A histidine, with a polar ring set among leucines and valines, marks the binding site on this target, the ligand-binding domain of an AsnC/Lrp transcription regulator from Nitrososphaerota. The starting binder was a helical miniprotein of 89 residues. All structures and binding effects described here were computed, and only experiments could confirm them.

Target sequence: MDIDESQLGFGVKAYVGINRDPKFKTDIHESLLEIPEIDRIIEVTGRFDLMVGALAEDLEQLHNIVVDKIGKIDGIQNTETFVELERTEKSPMYLSN

Starting binder sequence: SRKGKILGLLKEILRVMREILKMPASSADEAFELALGIFEKSFAVVGKDPQLDAIYEEYRRAAAAKNRTPADAVAVLNRLFTILQGKMN

Predicted structure:
Amino acid sequence: MDIDESQLGFGVKAYVGINRDPKFKTDIHESLLEIPEIDRIIEVTGRFDLMVGALAEDLEQLHNIVVDKIGKIDGIQNTETFVELERTEKSPMYLSN
Amino acid sequence: SRKGKILGLLKEILRVMREILKMPASSADEAFELALGIFEKSFAVVGKDPQLDAIYEEYRRAAAAKNRTPADAVAVLNRLFTILQGKMN
């Protein structure tokens, strides 16, 4: 079932790349789970440790989520916000034998 | 207000990035000109700032690259978005 976030009152979708102090790994994960606007927490390889999906009504709420909620968690060293500009949804096609 | 002006810049950055996304690869000059305009407005609102200076140097390097693309301008604008977002407080 595809749900357009705008149909739920969210005008902005973003992903937040996070670098963290590894000694706070569990505490950060638990704190992120408490933030209602976050819809996914992804451990990644590369220049970030986490990619976190966030849903916001507007840019002011996005600032609140990123700076005032995520940014206040002990052990977060750096964040970068990636705002979704356009999304194409596609189901993977599988060929059966 | 300063917060309101920064919110306006963030909205304009999104609009410009969406516009650049539609550009063909041959339009890198136009993409970088749009990005420059945003940087000029950002300095006017924020003033002297080491984070803005650093991102502007990234803009200059990307703009000077031999094989620059419109996507390179989007990447720099997205880093500017993060910086400005942090300055709304």

That histidine, H63, shared a target helix with L59, E60, L62 and V66. Beside it ran a strand carrying E80 to V83, followed by a loop containing the target's L85. The binder met this surface with helices 1 and 4 and its tail. Each design was compared with its parent sequence, the best found up to that point.

## Design 1: A65S

The predicted effect of A65S was neutral. Neither alanine nor serine at this binder loop position made lasting contact with the target, so the added hydroxyl had no partner there. The parent sequence was retained.

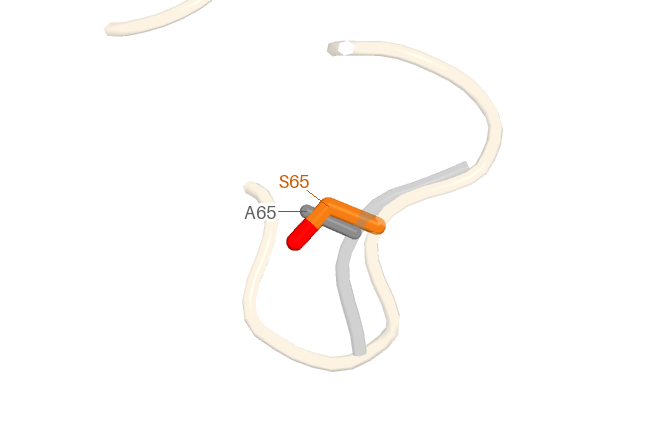
A65S is shown with no target residue near enough to draw; in the close-ups, old side chains are gray, new ones orange and target residues blue. Each close-up shows one of several predicted models, with close polar atoms joined by dashes; the discussion ignores those that don't recur across predictions.

## Design 2: L14F

L14F was expected to hurt binding. The leucine, on helix 1, had rested against the target's L59 and V83, whereas the phenylalanine variant could not be placed reliably on the target. Both side chains are hydrophobic, which suggests that the larger, rigid ring fitted the space poorly. Leucine stayed.

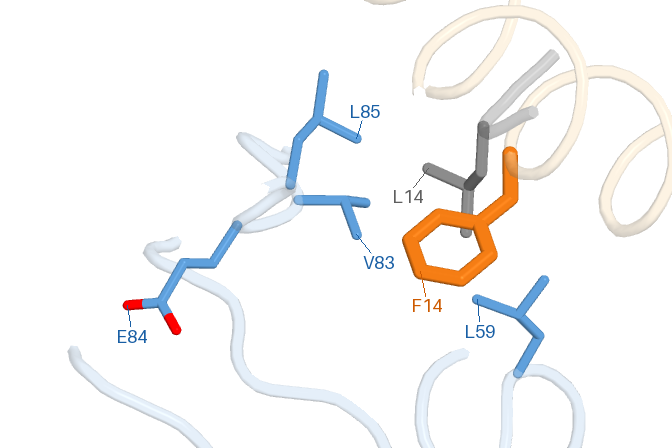
L14F is shown with target residues L59, V83, E84 and L85.

## Design 3: L10M

For L10M, the predicted effect was positive. Old and new side chains on helix 1 both only grazed the target's L59, and the binder's N78 lost its packing against the target's F82. Flexible methionine may have settled better at the interface edge, but the contacts did not explain the gain. This became the parent sequence.

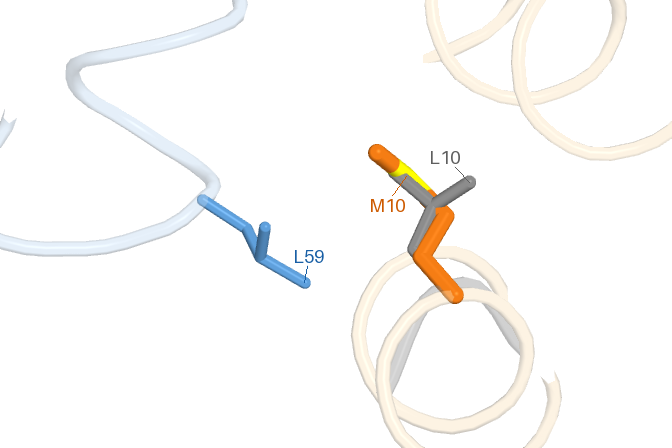
L10M is shown with target residue L59.

## Design 4: F81I

F81I was expected to hurt binding severely. From helix 4, the phenylalanine had reached the target's L59, T81 and V83, bridging helix and strand. With isoleucine, no dependable binding arrangement emerged. A shorter, branched side chain probably could not cover the same surface, and the mutation was discarded.

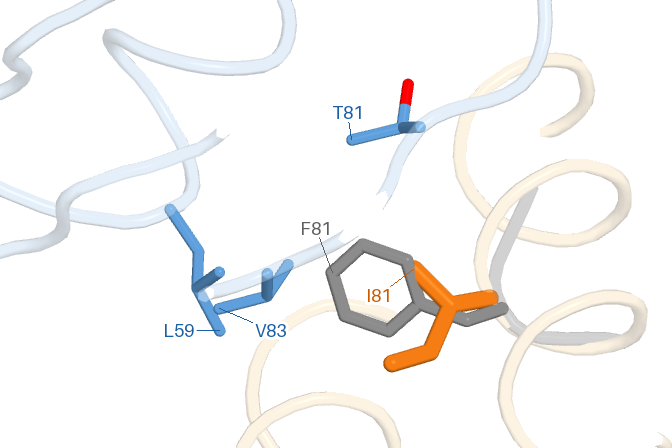
F81I is shown with target residues L59, T81 and V83.

## Design 5: R79Y and F81L

Together, R79Y and F81L had a strongly negative predicted effect. The binder's R79, on helix 4, lay near the target's R47, so tyrosine might have relieved a repulsion between like charges. However, leucine removed the bridging ring at position 81, and the complex could not be modelled with confidence. Losing the ring was a plausible cause, though tyrosine's share was unknown. Neither mutation was kept.

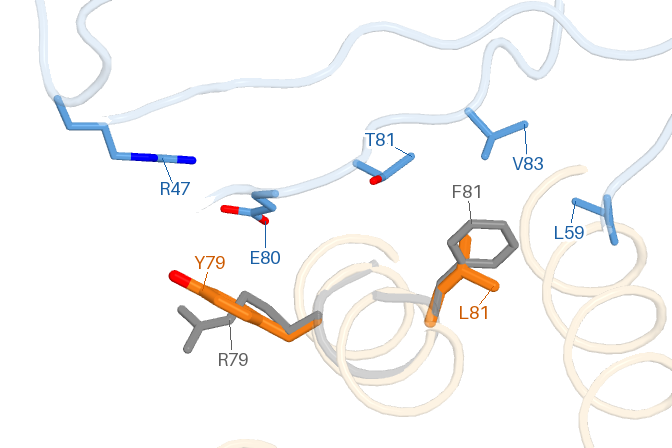
R79Y and F81L are shown with target residues R47, L59, E80, T81 and V83.

## Design 6: L14A and F81M

The pairing of L14A with F81M was expected to hurt greatly, and was dropped. The binder's L14 and F81 had both touched the target's L59 and V83, with L14 also reaching the target's L85. The variant's position on the target was uncertain. Shrinking one side chain and replacing the other's ring with a flexible chain probably left this hydrophobic patch poorly covered.

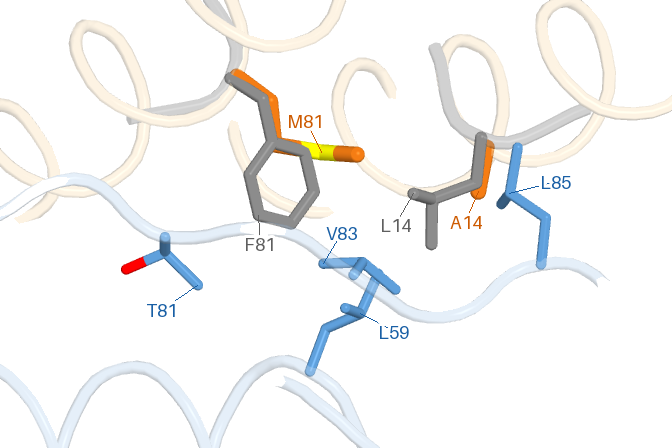
L14A and F81M are shown with target residues L59, T81, V83 and L85.

## Design 7: K11E and T82N

K11E with T82N was expected neither to help nor to hurt. On helix 1, glutamate leaned more fully on the target's L59 than lysine had. On helix 4, asparagine preserved threonine's contact with the target's E80 and its hydrogen bond to the backbone of T81, while also packing against that residue.

Elsewhere, the binder's M17 met the target's L85 and its R18 bonded to the target's E84 backbone, but its N78 lost a hydrogen bond to E80. These shifts may have cancelled out, and the parent sequence stood.

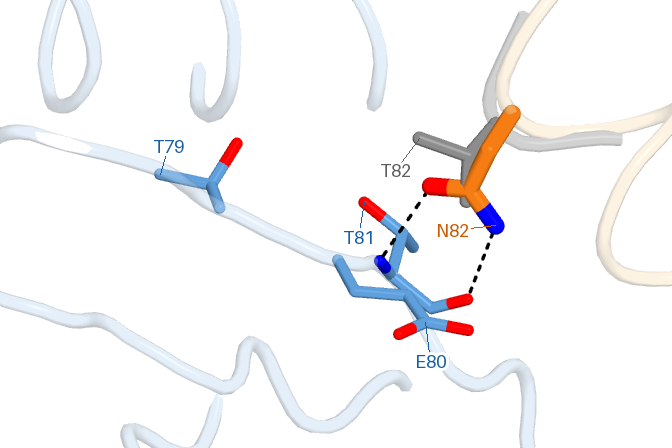
T82N is shown with target residues T79, E80 and T81.

## Design 8: S27A and Q85L

S27A and Q85L were together expected to help. Binder position 27 lay in a loop, clear of the target in both forms. On helix 4, Q85 had touched the target's H63, V66 and T81. Leucine gave up a hydrogen bond to T81 but preserved those contacts, kept the binder's backbone bond to H63 and reached the target's L62.

The binder's N78 and M88 gained contact with the target's F82 and E60, respectively, while its L7 lost E60 and its F81 lost T81. A nonpolar side chain plausibly suited this largely hydrophobic hollow, although the two mutations were not tested separately. Both entered the parent sequence.

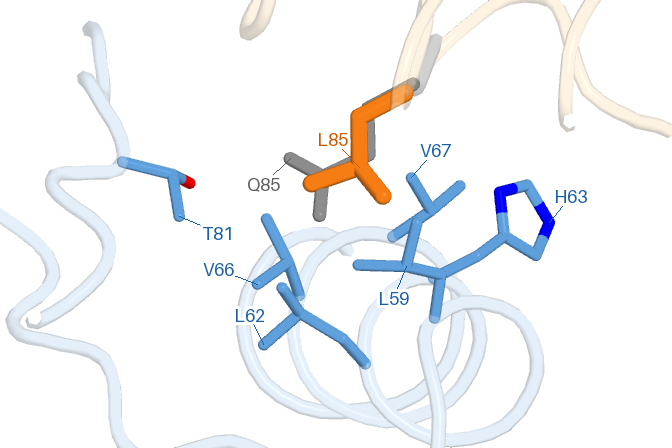
Q85L is shown with target residues L59, L62, H63, V66, V67 and T81.

## Design 9: R18W and N78Q

A large negative effect was predicted for R18W with N78Q. On helix 1, arginine had touched the target's L85 and hydrogen-bonded to its backbone. Tryptophan spread across the target's I3, L85 and E86 but lost that bond. On helix 4, glutamine retained asparagine's bonds to the target's E80 and T81 backbone and its contact with F82, adding packing against E80.

The lost bond or strain from bulkier side chains may have outweighed the added contact. Both mutations were rejected.

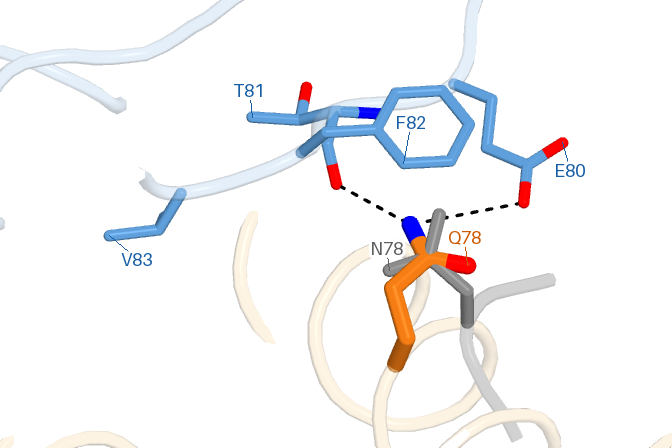
N78Q is shown with target residues E80, T81, F82 and V83.

## Design 10: L21K, E33R and L36K

The combination of L21K, E33R and L36K had a positive predicted effect. The binder's L21, on helix 1, had only brushed the target's L85, whereas lysine lay against it, presumably using its long hydrocarbon stem. Positions 33 and 36, on helix 2, made no persistent target contact before or after. The binder's L14 lost touch with the target's L85, and its F81 with L62.

Added positive charge may have complemented the acidic target, but no single mutation could be credited. All three were carried forward.

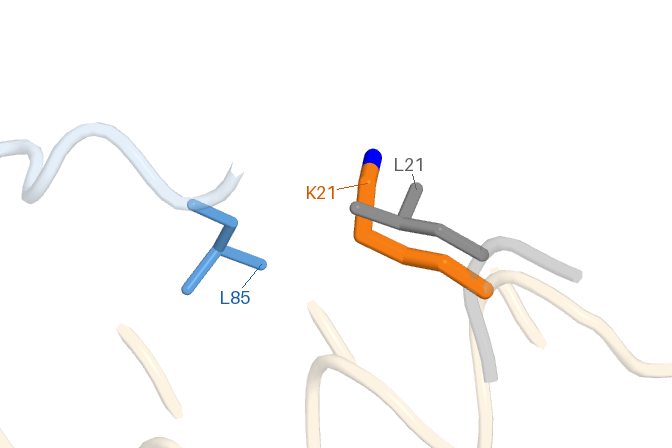
L21K is shown with target residue L85.

## Design 11: L14V, R79M and L85W

L14V, R79M and L85W were expected to hurt considerably as a group, and none was adopted. Valine shortened the binder side chain that met the target's V83, and methionine removed the charge near R47. Tryptophan replaced the leucine nestled among the target's L62, H63, V66 and T81. No trustworthy complex resulted, so crowding by tryptophan and a gap at position 14 remained only possible explanations.

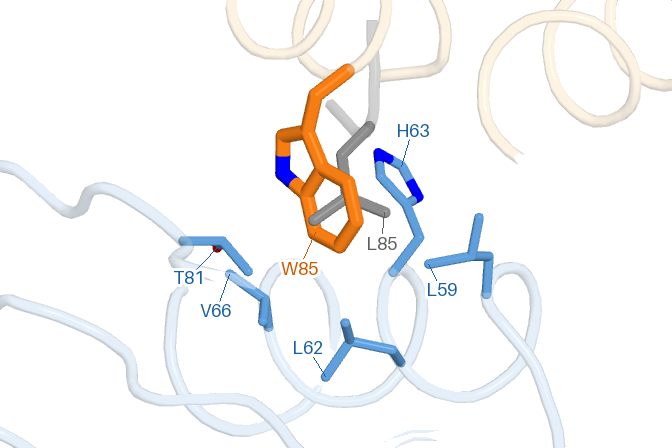
The binder's L85W is shown with target residues L59, L62, H63, V66 and T81.

## Design 12: K3H and M88L

With K3H and M88L, predicted binding was essentially unchanged. On helix 1, histidine stayed against the target's E60, exchanging lysine's salt bridge for a hydrogen bond. In the tail, leucine touched the target's E60 and H63 as methionine had. Each replacement apparently did similar work, and the parent sequence remained.

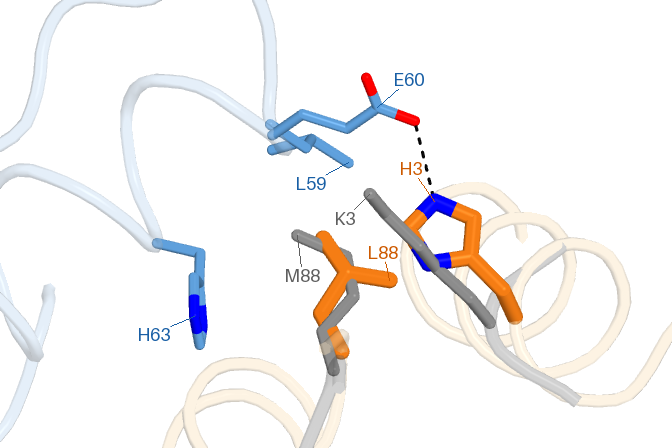
K3H and M88L are shown with target residues L59, E60 and H63.

## Design 13: L14S, R79K and N89R

The predicted effect of L14S, R79K and N89R was sharply negative. Serine lost leucine's contact with the target's V83 and only skimmed the target's L85. Lysine no longer sat close to the target's R47 but scarcely reached E80, and the terminal arginine lost asparagine's faint contact with H63. A small polar residue facing a hydrophobic patch was a likely, though unisolated, cause. The set was discarded.

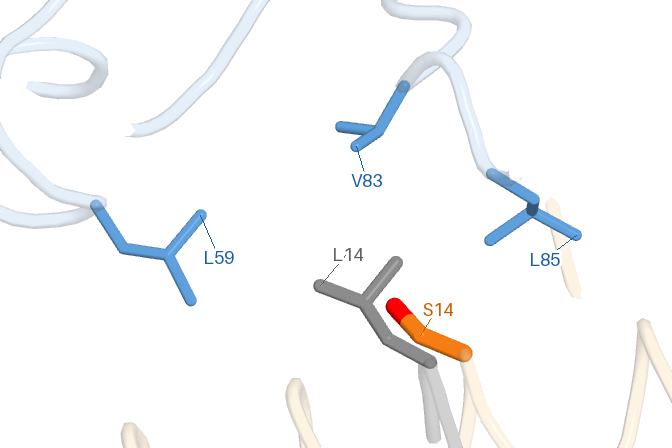
L14S is shown with target residues L59, V83 and L85.

## Design 14: K3L and L85V

K3L combined with L85V was expected to hurt markedly. Leucine at binder position 3 could not form the salt bridge to the target's E60 and hardly reached it. Valine at binder position 85 kept the backbone bond to H63 and touched H63 and V66, but fell short of the target's L62 and T81. The binder's F81 regained L62, evidently without compensating. Either loss could have mattered, and neither mutation was retained.

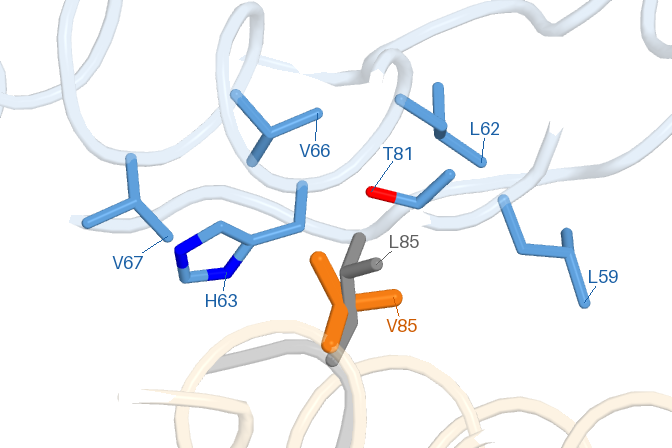
The binder's L85V is shown with target residues L59, L62, H63, V66, V67 and T81.

## Design 15: K3R, L14Q and F81Q

For K3R, L14Q and F81Q, the predicted effect was heavily negative. Arginine preserved the salt bridge to the target's E60, though not lysine's packing there. The binder's Q14 met the target's L85 instead of V83, while its Q81 kept V83 but lost L59. Polar amides were probably poor substitutes on this nonpolar surface, and the parent sequence was kept.

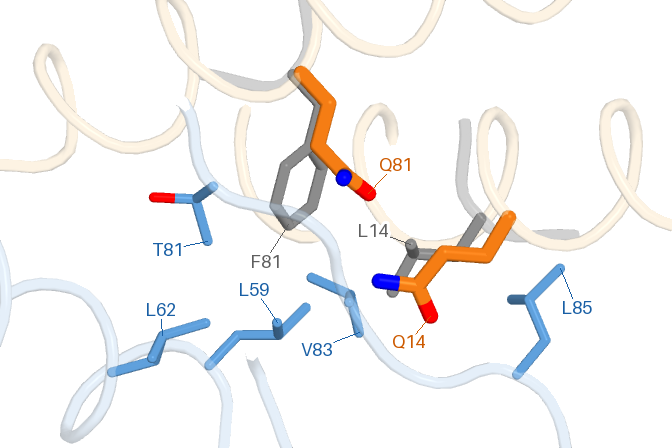
L14Q and F81Q are shown with target residues L59, L62, T81, V83 and L85.

## Design 16: L7F, R18L and M88I

L7F, R18L and M88I were jointly expected to hurt. On helix 1, phenylalanine extended leucine's contact with the target's L59 to E60. The binder's L18 still touched the target's L85 but could not hydrogen-bond to its backbone. In the tail, I88 lost the target's E60, retained H63 and gained a backbone bond to it. Losing arginine's bond, as in design 9, may have contributed. These mutations were not kept.

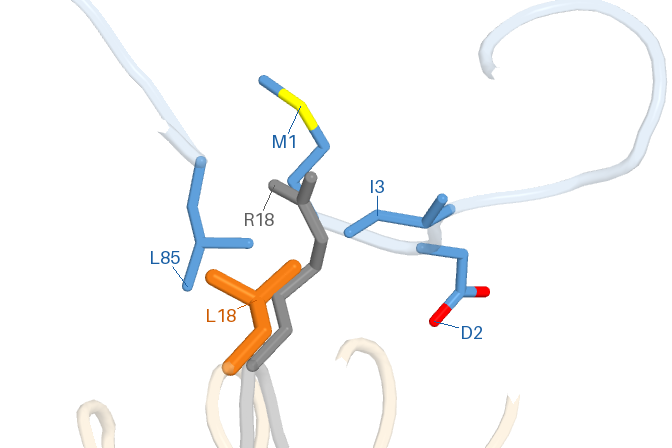
R18L is shown with target residues M1, D2, I3 and L85.

## The resulting binder

Design 10 was the best overall, carrying L10M, L21K, S27A, E33R, L36K and Q85L. Its predicted binding was far better than that of the starting binder, and its interface was modelled with confidence.

Final binder sequence: SRKGKILGLMKEILRVMREIKKMPASAADEAFRLAKGIFEKSFAVVGKDPQLDAIYEEYRRAAAAKNRTPADAVAVLNRLFTILLGKMN

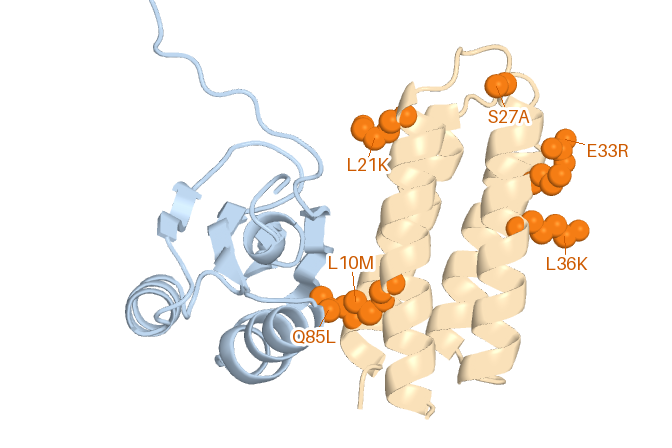
The final complex is shown with the target in pale blue, the binder in pale orange and the side chains that differ from the start as orange spheres.

The predictions favored a hydrophobic centre of closely matched shapes: binder F81 across the target's L59 and V83, binder L14 against V83, and binder L85 among L62, H63, V66 and T81. Methionine was preferred to leucine at binder position 10, and lysine at 21 was favored in combination with positive charges on helix 2.

Around that centre, the predictions favored polar partners: lysine or possibly histidine at binder position 3 for the target's E60, R18 for the backbone of the target's L85, and N78 with threonine or asparagine at 82 for the target's strand. They argued against replacing the ring at binder position 81, changing the size or polarity of leucine at 14, placing valine or tryptophan at 85, or surrendering the hydrogen bond from R18, although only L14F and F81I tested these cautions singly.